The surface this binder covers combines a short helix of acidic and hydrophobic side chains with neighboring strands and loops. It belongs to a Knr4/Smi1-like domain-containing protein from Actinomycetes, and the binder is a helical miniprotein of 83 residues.

Target sequence: MAEERSGRLAAIRSKLDLLKRVEAEHGFGVIIEEPRELEPVPGLPAGVTEVFGLFHRLGGDYFRFQQPPELAGRQAWADRHIDPHCPLGNPLHIGCERYGAPEDIECGSGIYLDLQGGDVYFCDGDDYVFAYEHVDVEEVETTELASDIVTFFDFHVLGEGYPQLVASVIGGHAVNRRKRRRRHRDSWMRLLEMGGLASAETWEKVAGQDADGTSAAEGHASRQGTPSLSP

Starting binder: MKTLKEIVKEVIRDILRDYGLEEKIEEGIRVADKQLEKKRDLYLKLYEKHIDDEEKLKDILLGIFAFHLVKEGIIEYEAYASR

Here is the predicted structure of the unmutated complex.
């Protein structure tokens, strides 16, 4: 467990170093920012401090992931907002769906870390609004993306799990965008492909699954939750 | 008192007119109808919670449906993001 985690953390570091060089050479327009200082705080799931010690922000057209401001130090942690009625149990907000949005624009679905179990999951943007308005929180749906944060970044953000991550959080239409709009592929996927960390073949396979009507329930192209993102 | 469907149609028209996309209003209403049916009970409870404050309800629904219109490709993400 600890040795396996350390190996995956080293892999994440190597992948980020590679991708910084790829972005410098190709200019896809992604963000990979150097880590900011952070201080270990009590009660974090395994790997959280280490992962956010490797970058401050990263992402492309579809997602943004960022060191939570609560992790800046013990005072920030102590002063963090705790809503005793939070329907999600006051998770750590580690990223969001951006779908090409500028940094200062509020985004759709949030990506959260559960502080008790250590899972990474997303919550549909509508369901988040319903939960915040205290409307029938028992029907608010969340979907697990990974069992831990190290796996989430190593496999799903920085590896072959990325196309499925796009399909699960944003929707199948984002993988098959060419059918609708003749758009270029997601800048983060272009970065991963150029770096050899994810393949166009995997992207096309996920797009083919959406075309066969296996879409999750995200709009007019209904899509079921993606089993490959949840062990 | 306006129905939830009437309010949502107004919201969709307001969003799309603000983007200069009046020709897409019928498509946008179809998108909204699907989303309302998918989560009908939750939208009705939201409506009932704000029955005395239509303006607040419209603000909430505007945020929800502007993003759905983007996800469905009716509004270009770059145009939405520039707002």

All structures and binding effects here are computed estimates that only experiments could confirm. Each mutant is compared with the parent sequence, the best binder so far.

How does binding shift, if at all, with V70M and A79D?

Prediction: It shifts upward, and both mutations are kept. On binder helix 4, V70 rests against target Y99, whereas the longer methionine reaches A101. Position 79, on helix 5, has no lasting contact either way. The binder also moves, bringing its K71 against target Y99 and giving up hydrogen bonds to D126 and H173. Methionine's reach may help, but neither mutation is tested alone.

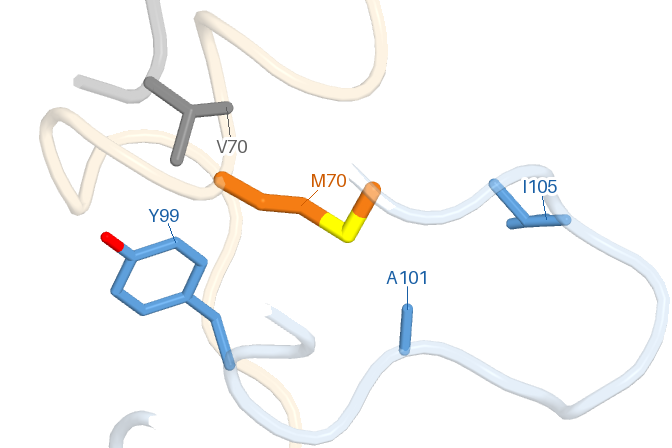
V70M with target Y99, A101 and I105, showing the old side chain in gray, the new one in orange and target residues in blue. These views use one predicted model apiece and draw its polar contacts as dashes; the description keeps to bonds found in a majority of the models.

Should I worry about what E76D and D79H do to binding?

Prediction: Yes, binding is expected to worsen, so the parent sequence stays. Shortening binder loop residue 76 removes its contact with target R181 as the binder repositions. Residue 79 stays off the target, so the contacts say little about histidine's role.

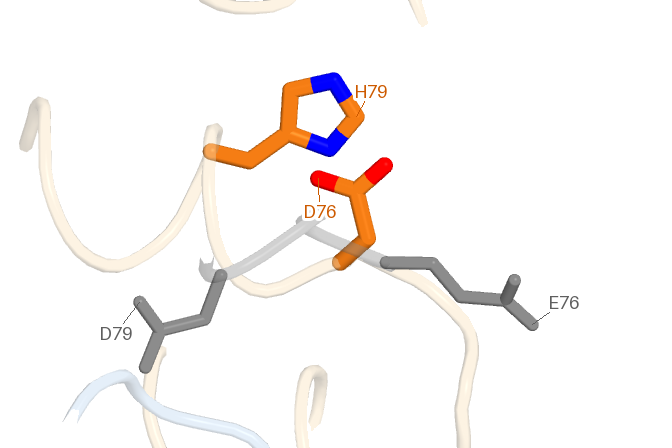
E76D and D79H, with the old binder laid onto the new pose and no target residue close enough to draw.

Does E76D alone give better affinity than the parent sequence has?

Prediction: Yes, better modelled affinity, and it is carried forward. The binder settles differently, and its residue 76 trades contact with target R181 for a salt bridge to R183. The previous mutant differs only by H79, which points to histidine as the liability there.

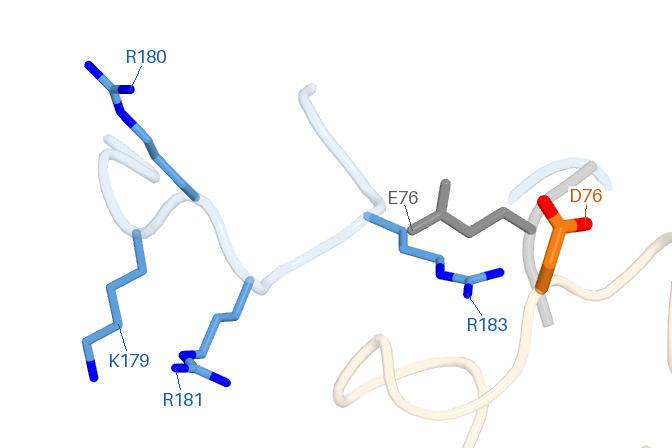
E76D with target K179, R180, R181 and R183.

What's the binding verdict on D41N with D76E?

Prediction: Unfavorable, with far weaker computed binding. In the parent sequence, D76 pairs with target R183, while D41 on helix 3 has no regular partner. The mutant cannot be placed reliably on the target, so there are no new contacts to explain the drop.

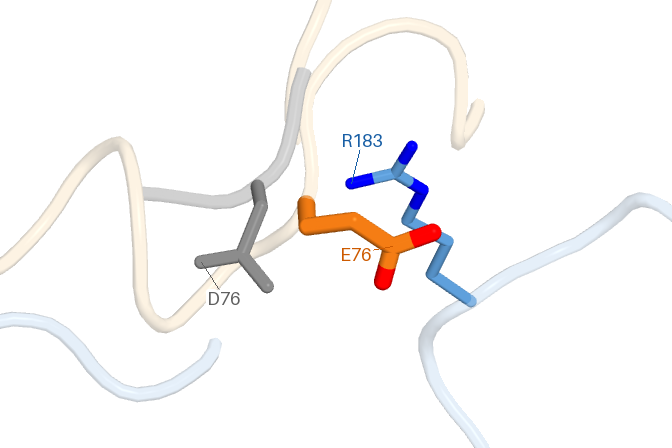
D76E near target R183, with the mutant laid onto the earlier design's pose.

After H68Y and M70V, does binding go down?

Prediction: Yes, it is expected to fall sharply. On binder helix 4, H68 hydrogen-bonds to target D126, and tyrosine bonds to both D124 and D126. Valine, however, loses the bond from M70's backbone to target H184. In the altered pose, binder F67 also leaves target E97 and C107. The added hydrogen bonds apparently cannot offset these losses, though either mutation could be responsible.

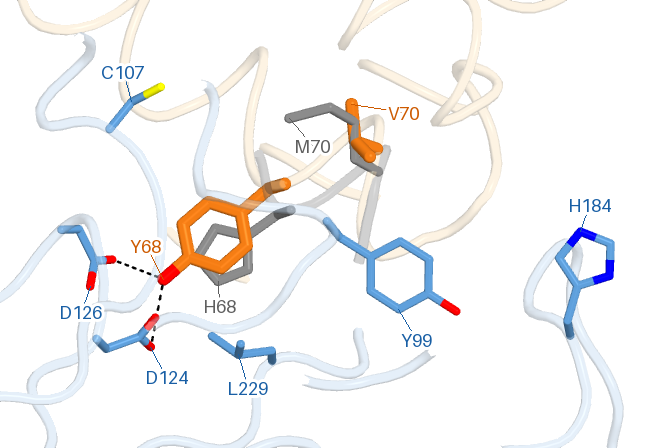
H68Y and M70V with target Y99, C107, D124, D126 and H184.

Which way, if any, does binding move with K39Q and L42V?

Prediction: It moves steeply downward in the model. Binder loop residue K39 forms salt bridges with target D124 and D127, and L42 on helix 3 lies against target F130 and D136. No trustworthy pose emerges for the mutant. Removing a positive charge beside two acids and shortening a hydrophobic side chain are both plausible costs.

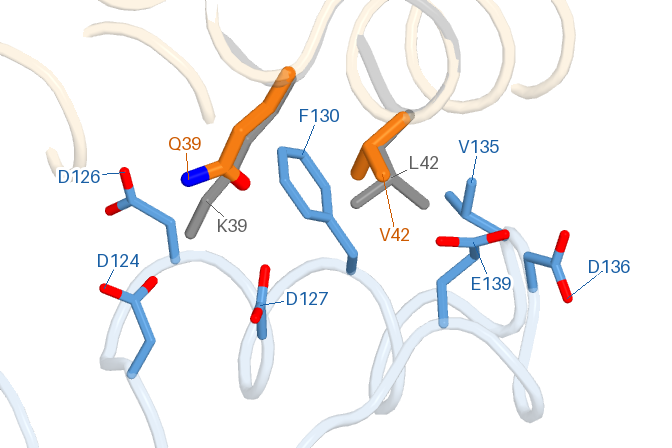
K39Q and L42V laid onto the earlier design's pose, near target D124, D127, F130 and D136.

Should I be concerned about binding with Y43F and D79N?

Prediction: No, they should enhance it, and both join the parent sequence. Residue 43, on binder helix 3, touches target F130 with or without its hydroxyl, while residue 79 loses a glancing contact with R183. Elsewhere, binder Q35 gains a hydrogen bond to target D126, and binder K39 and M70 pick up F130 and A101, respectively. A less polar ring may suit F130, but the credit cannot be divided.

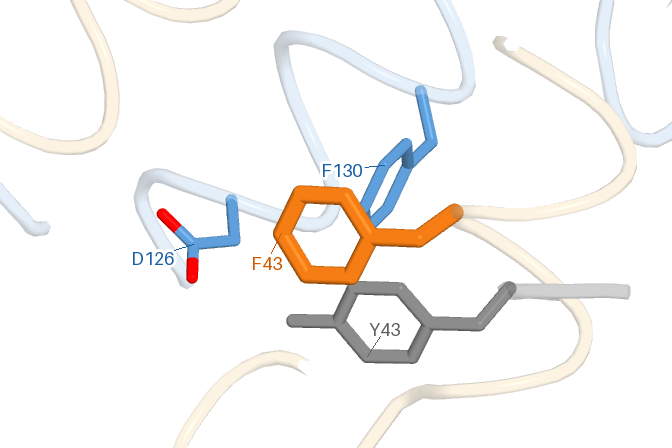
Y43F with target D126 and F130.

Do K45E and Y77M give better affinity than the parent sequence has?

Prediction: No, computed affinity is about equal, and neither is adopted. On binder helix 3, residue 45 keeps its contact with target V135, although glutamate brings a like charge close to D136. On helix 5, methionine covers target G100 and P102 as tyrosine does. Both sites seem tolerant, unless opposing effects cancel.

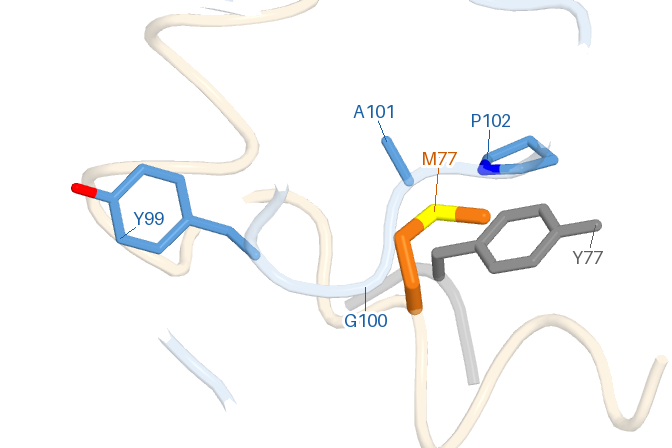
Y77M with target Y99, G100, A101 and P102.

What's the verdict on L42Y with K49N?

Prediction: Unfavorable, with much weaker binding expected. Both sit on binder helix 3. Tyrosine retains leucine's contact with target F130. K49 lies along target E133 and hydrogen-bonds to its backbone, whereas the shorter asparagine only grazes H134. Lost reach at 49 or extra bulk at 42 could explain why the binder shifts.

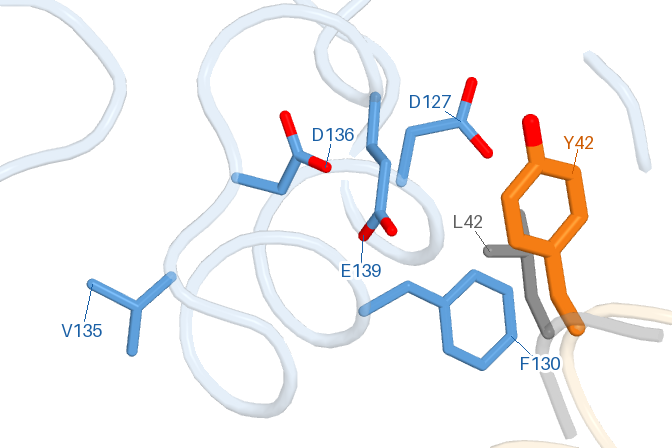
L42Y with target D127, F130, V135 and D136.

Does binding drop after M70L and K71S?

Prediction: Yes, modelled binding drops a long way. On binder helix 4, serine still touches target Y99 but loses K71's salt bridge to E97. Leucine meets Y99 in place of methionine's partners, A101 and I105. The binder moves, and both positions lose their backbone hydrogen bonds to target H184. Either mutation could account for the decline.

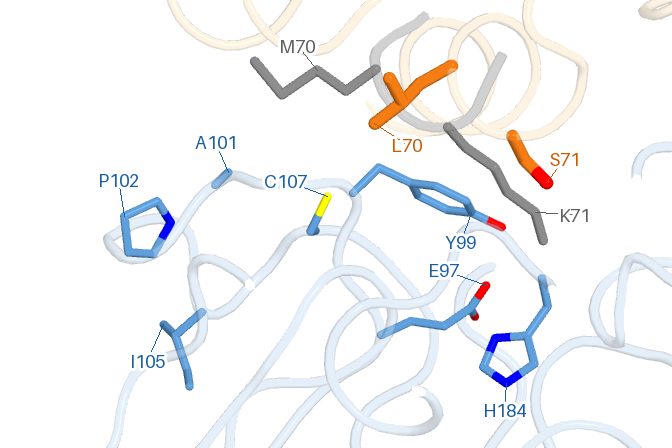
M70L and K71S with target E97, Y99, A101, I105 and H184.

How does binding respond, if at all, to K39R and F67K?

Prediction: It shifts far downward in the model. F67, on binder helix 4, spans target E97, Y99, C107 and G108. Lysine keeps only G108 and adds a salt bridge to D126. In the binder loop, arginine at 39 holds target D127 but loses D124 and F130, and the pose changes. The new charge pair seems a poor exchange for these contacts.

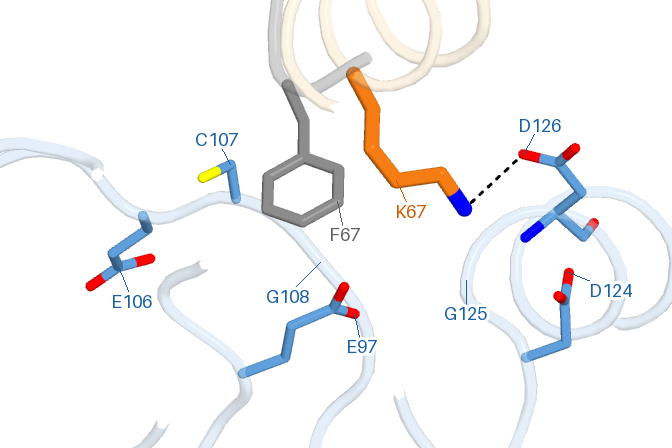
F67K with target E97, C107, G108 and D126.

Is D76E on its own any cause for worry?

Prediction: No, it is expected to leave binding about the same, and D76 stays. Although the binder repositions, neither acid at this loop site holds a steady contact. The earlier salt bridge to target R183 is already absent in this parent sequence, which may be why side-chain length now matters little.

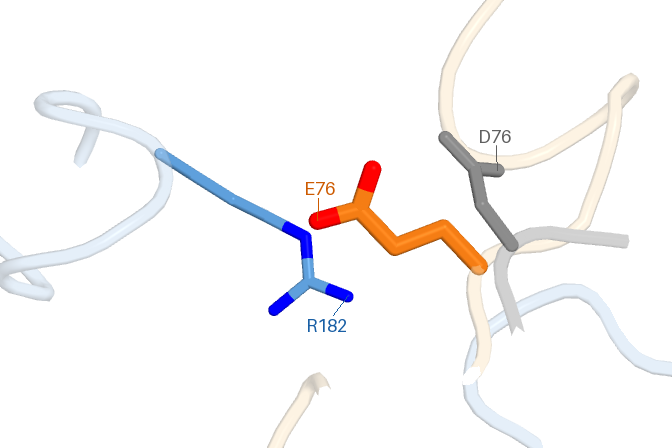
D76E with target R182.

Does F67M improve on the affinity of the parent sequence?

Prediction: No, predicted affinity is far poorer. Methionine retains target G108 but lets go of E97, Y99 and C107. As the binder shifts, its M70 also leaves target A101 and I105. This single mutation suggests that hydrophobicity alone is insufficient here, and that the broad, flat ring helps seat helix 4.

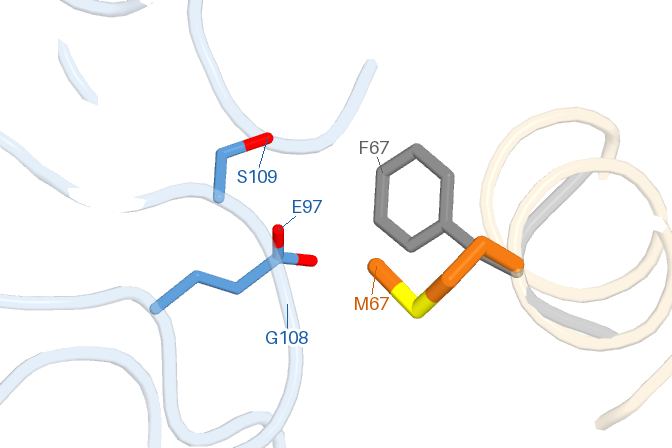
F67M with target E97, G108 and S109, the old binder laid onto the new pose.

What's the binding verdict on K71N?

Prediction: Unfavorable, with far weaker modelled binding. This helix 4 position loses its salt bridge to target E97, its contact with Y99 and its backbone bond to H184. Asparagine merely brushes target I170 and H173 in a shifted pose. Lysine's length and charge probably both contribute.

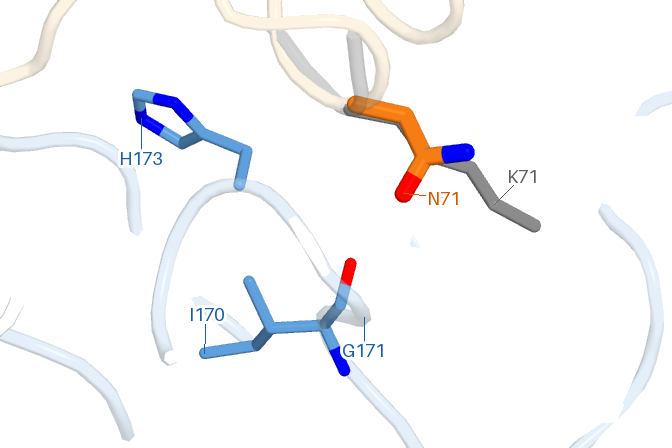
K71N with target I170, G171 and H173, the old binder laid onto the new pose.

After K71L and I74R, does binding go down?

Prediction: Yes, it is computed to fall steeply. Leucine at binder position 71 preserves contact with target Y99, but the links to E97 and H184 disappear as the binder moves. Binder loop residue I74 only skims target R183, and arginine finds no stable partner. Although I74R may contribute, the result fits the serine and asparagine mutants, which also remove the charge facing E97.

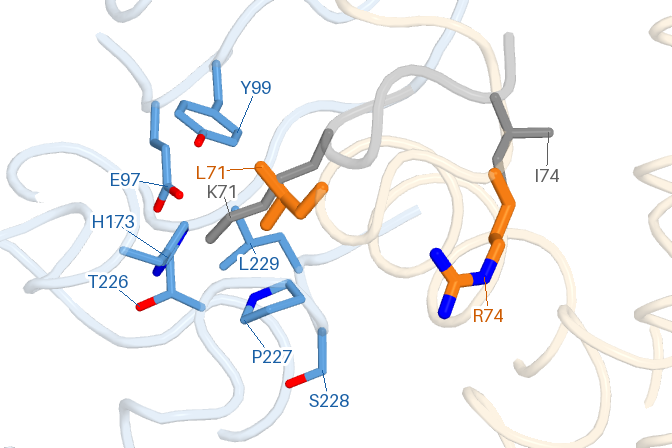
K71L and I74R with target E97, Y99 and H173.

The best design overall is the mutant that introduces Y43F and D79N. Relative to the start, it carries Y43F, V70M, E76D and A79N, and it is predicted to bind far better, with a confidently modelled interface.

Final binder: MKTLKEIVKEVIRDILRDYGLEEKIEEGIRVADKQLEKKRDLFLKLYEKHIDDEEKLKDILLGIFAFHLMKEGIIDYENYASR

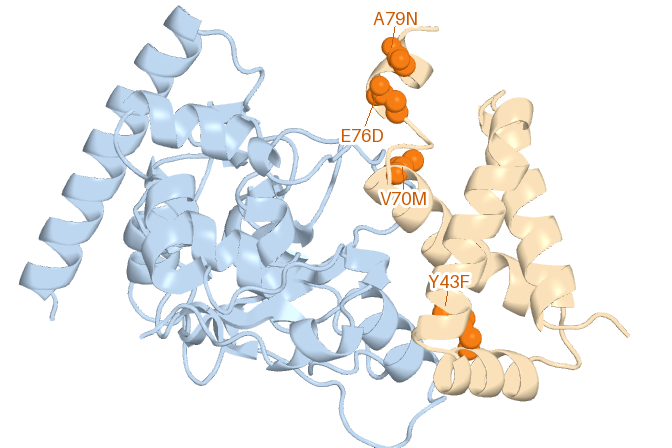
The final complex, with the target in pale blue, the binder in pale orange and side chains that differ from the start as orange spheres.

For this target, the predictions favor a binder whose helix 4 offers an aromatic ring at 67 for the patch around target G108, a long positive side chain at 71 for E97, and methionine at 70 reaching A101 and I105. The evidence is clearest for F67 and K71, each tested alone. Against the target's acidic helix, the favored design presents lysine at 39 to D124 and D127, hydrophobic residues at 42, 43 and 46 to F130, and hydrogen-bonding side chains at 35 and 68 to D126 and at 49 and 50 to E133.

Binder positions 45 and 77 look more forgiving, and the final design accepts either acid at 76. The predictions argue against losing the ring at 67, neutralizing 71 or placing histidine at 79, and against accepting a new polar bond at the expense of established packing.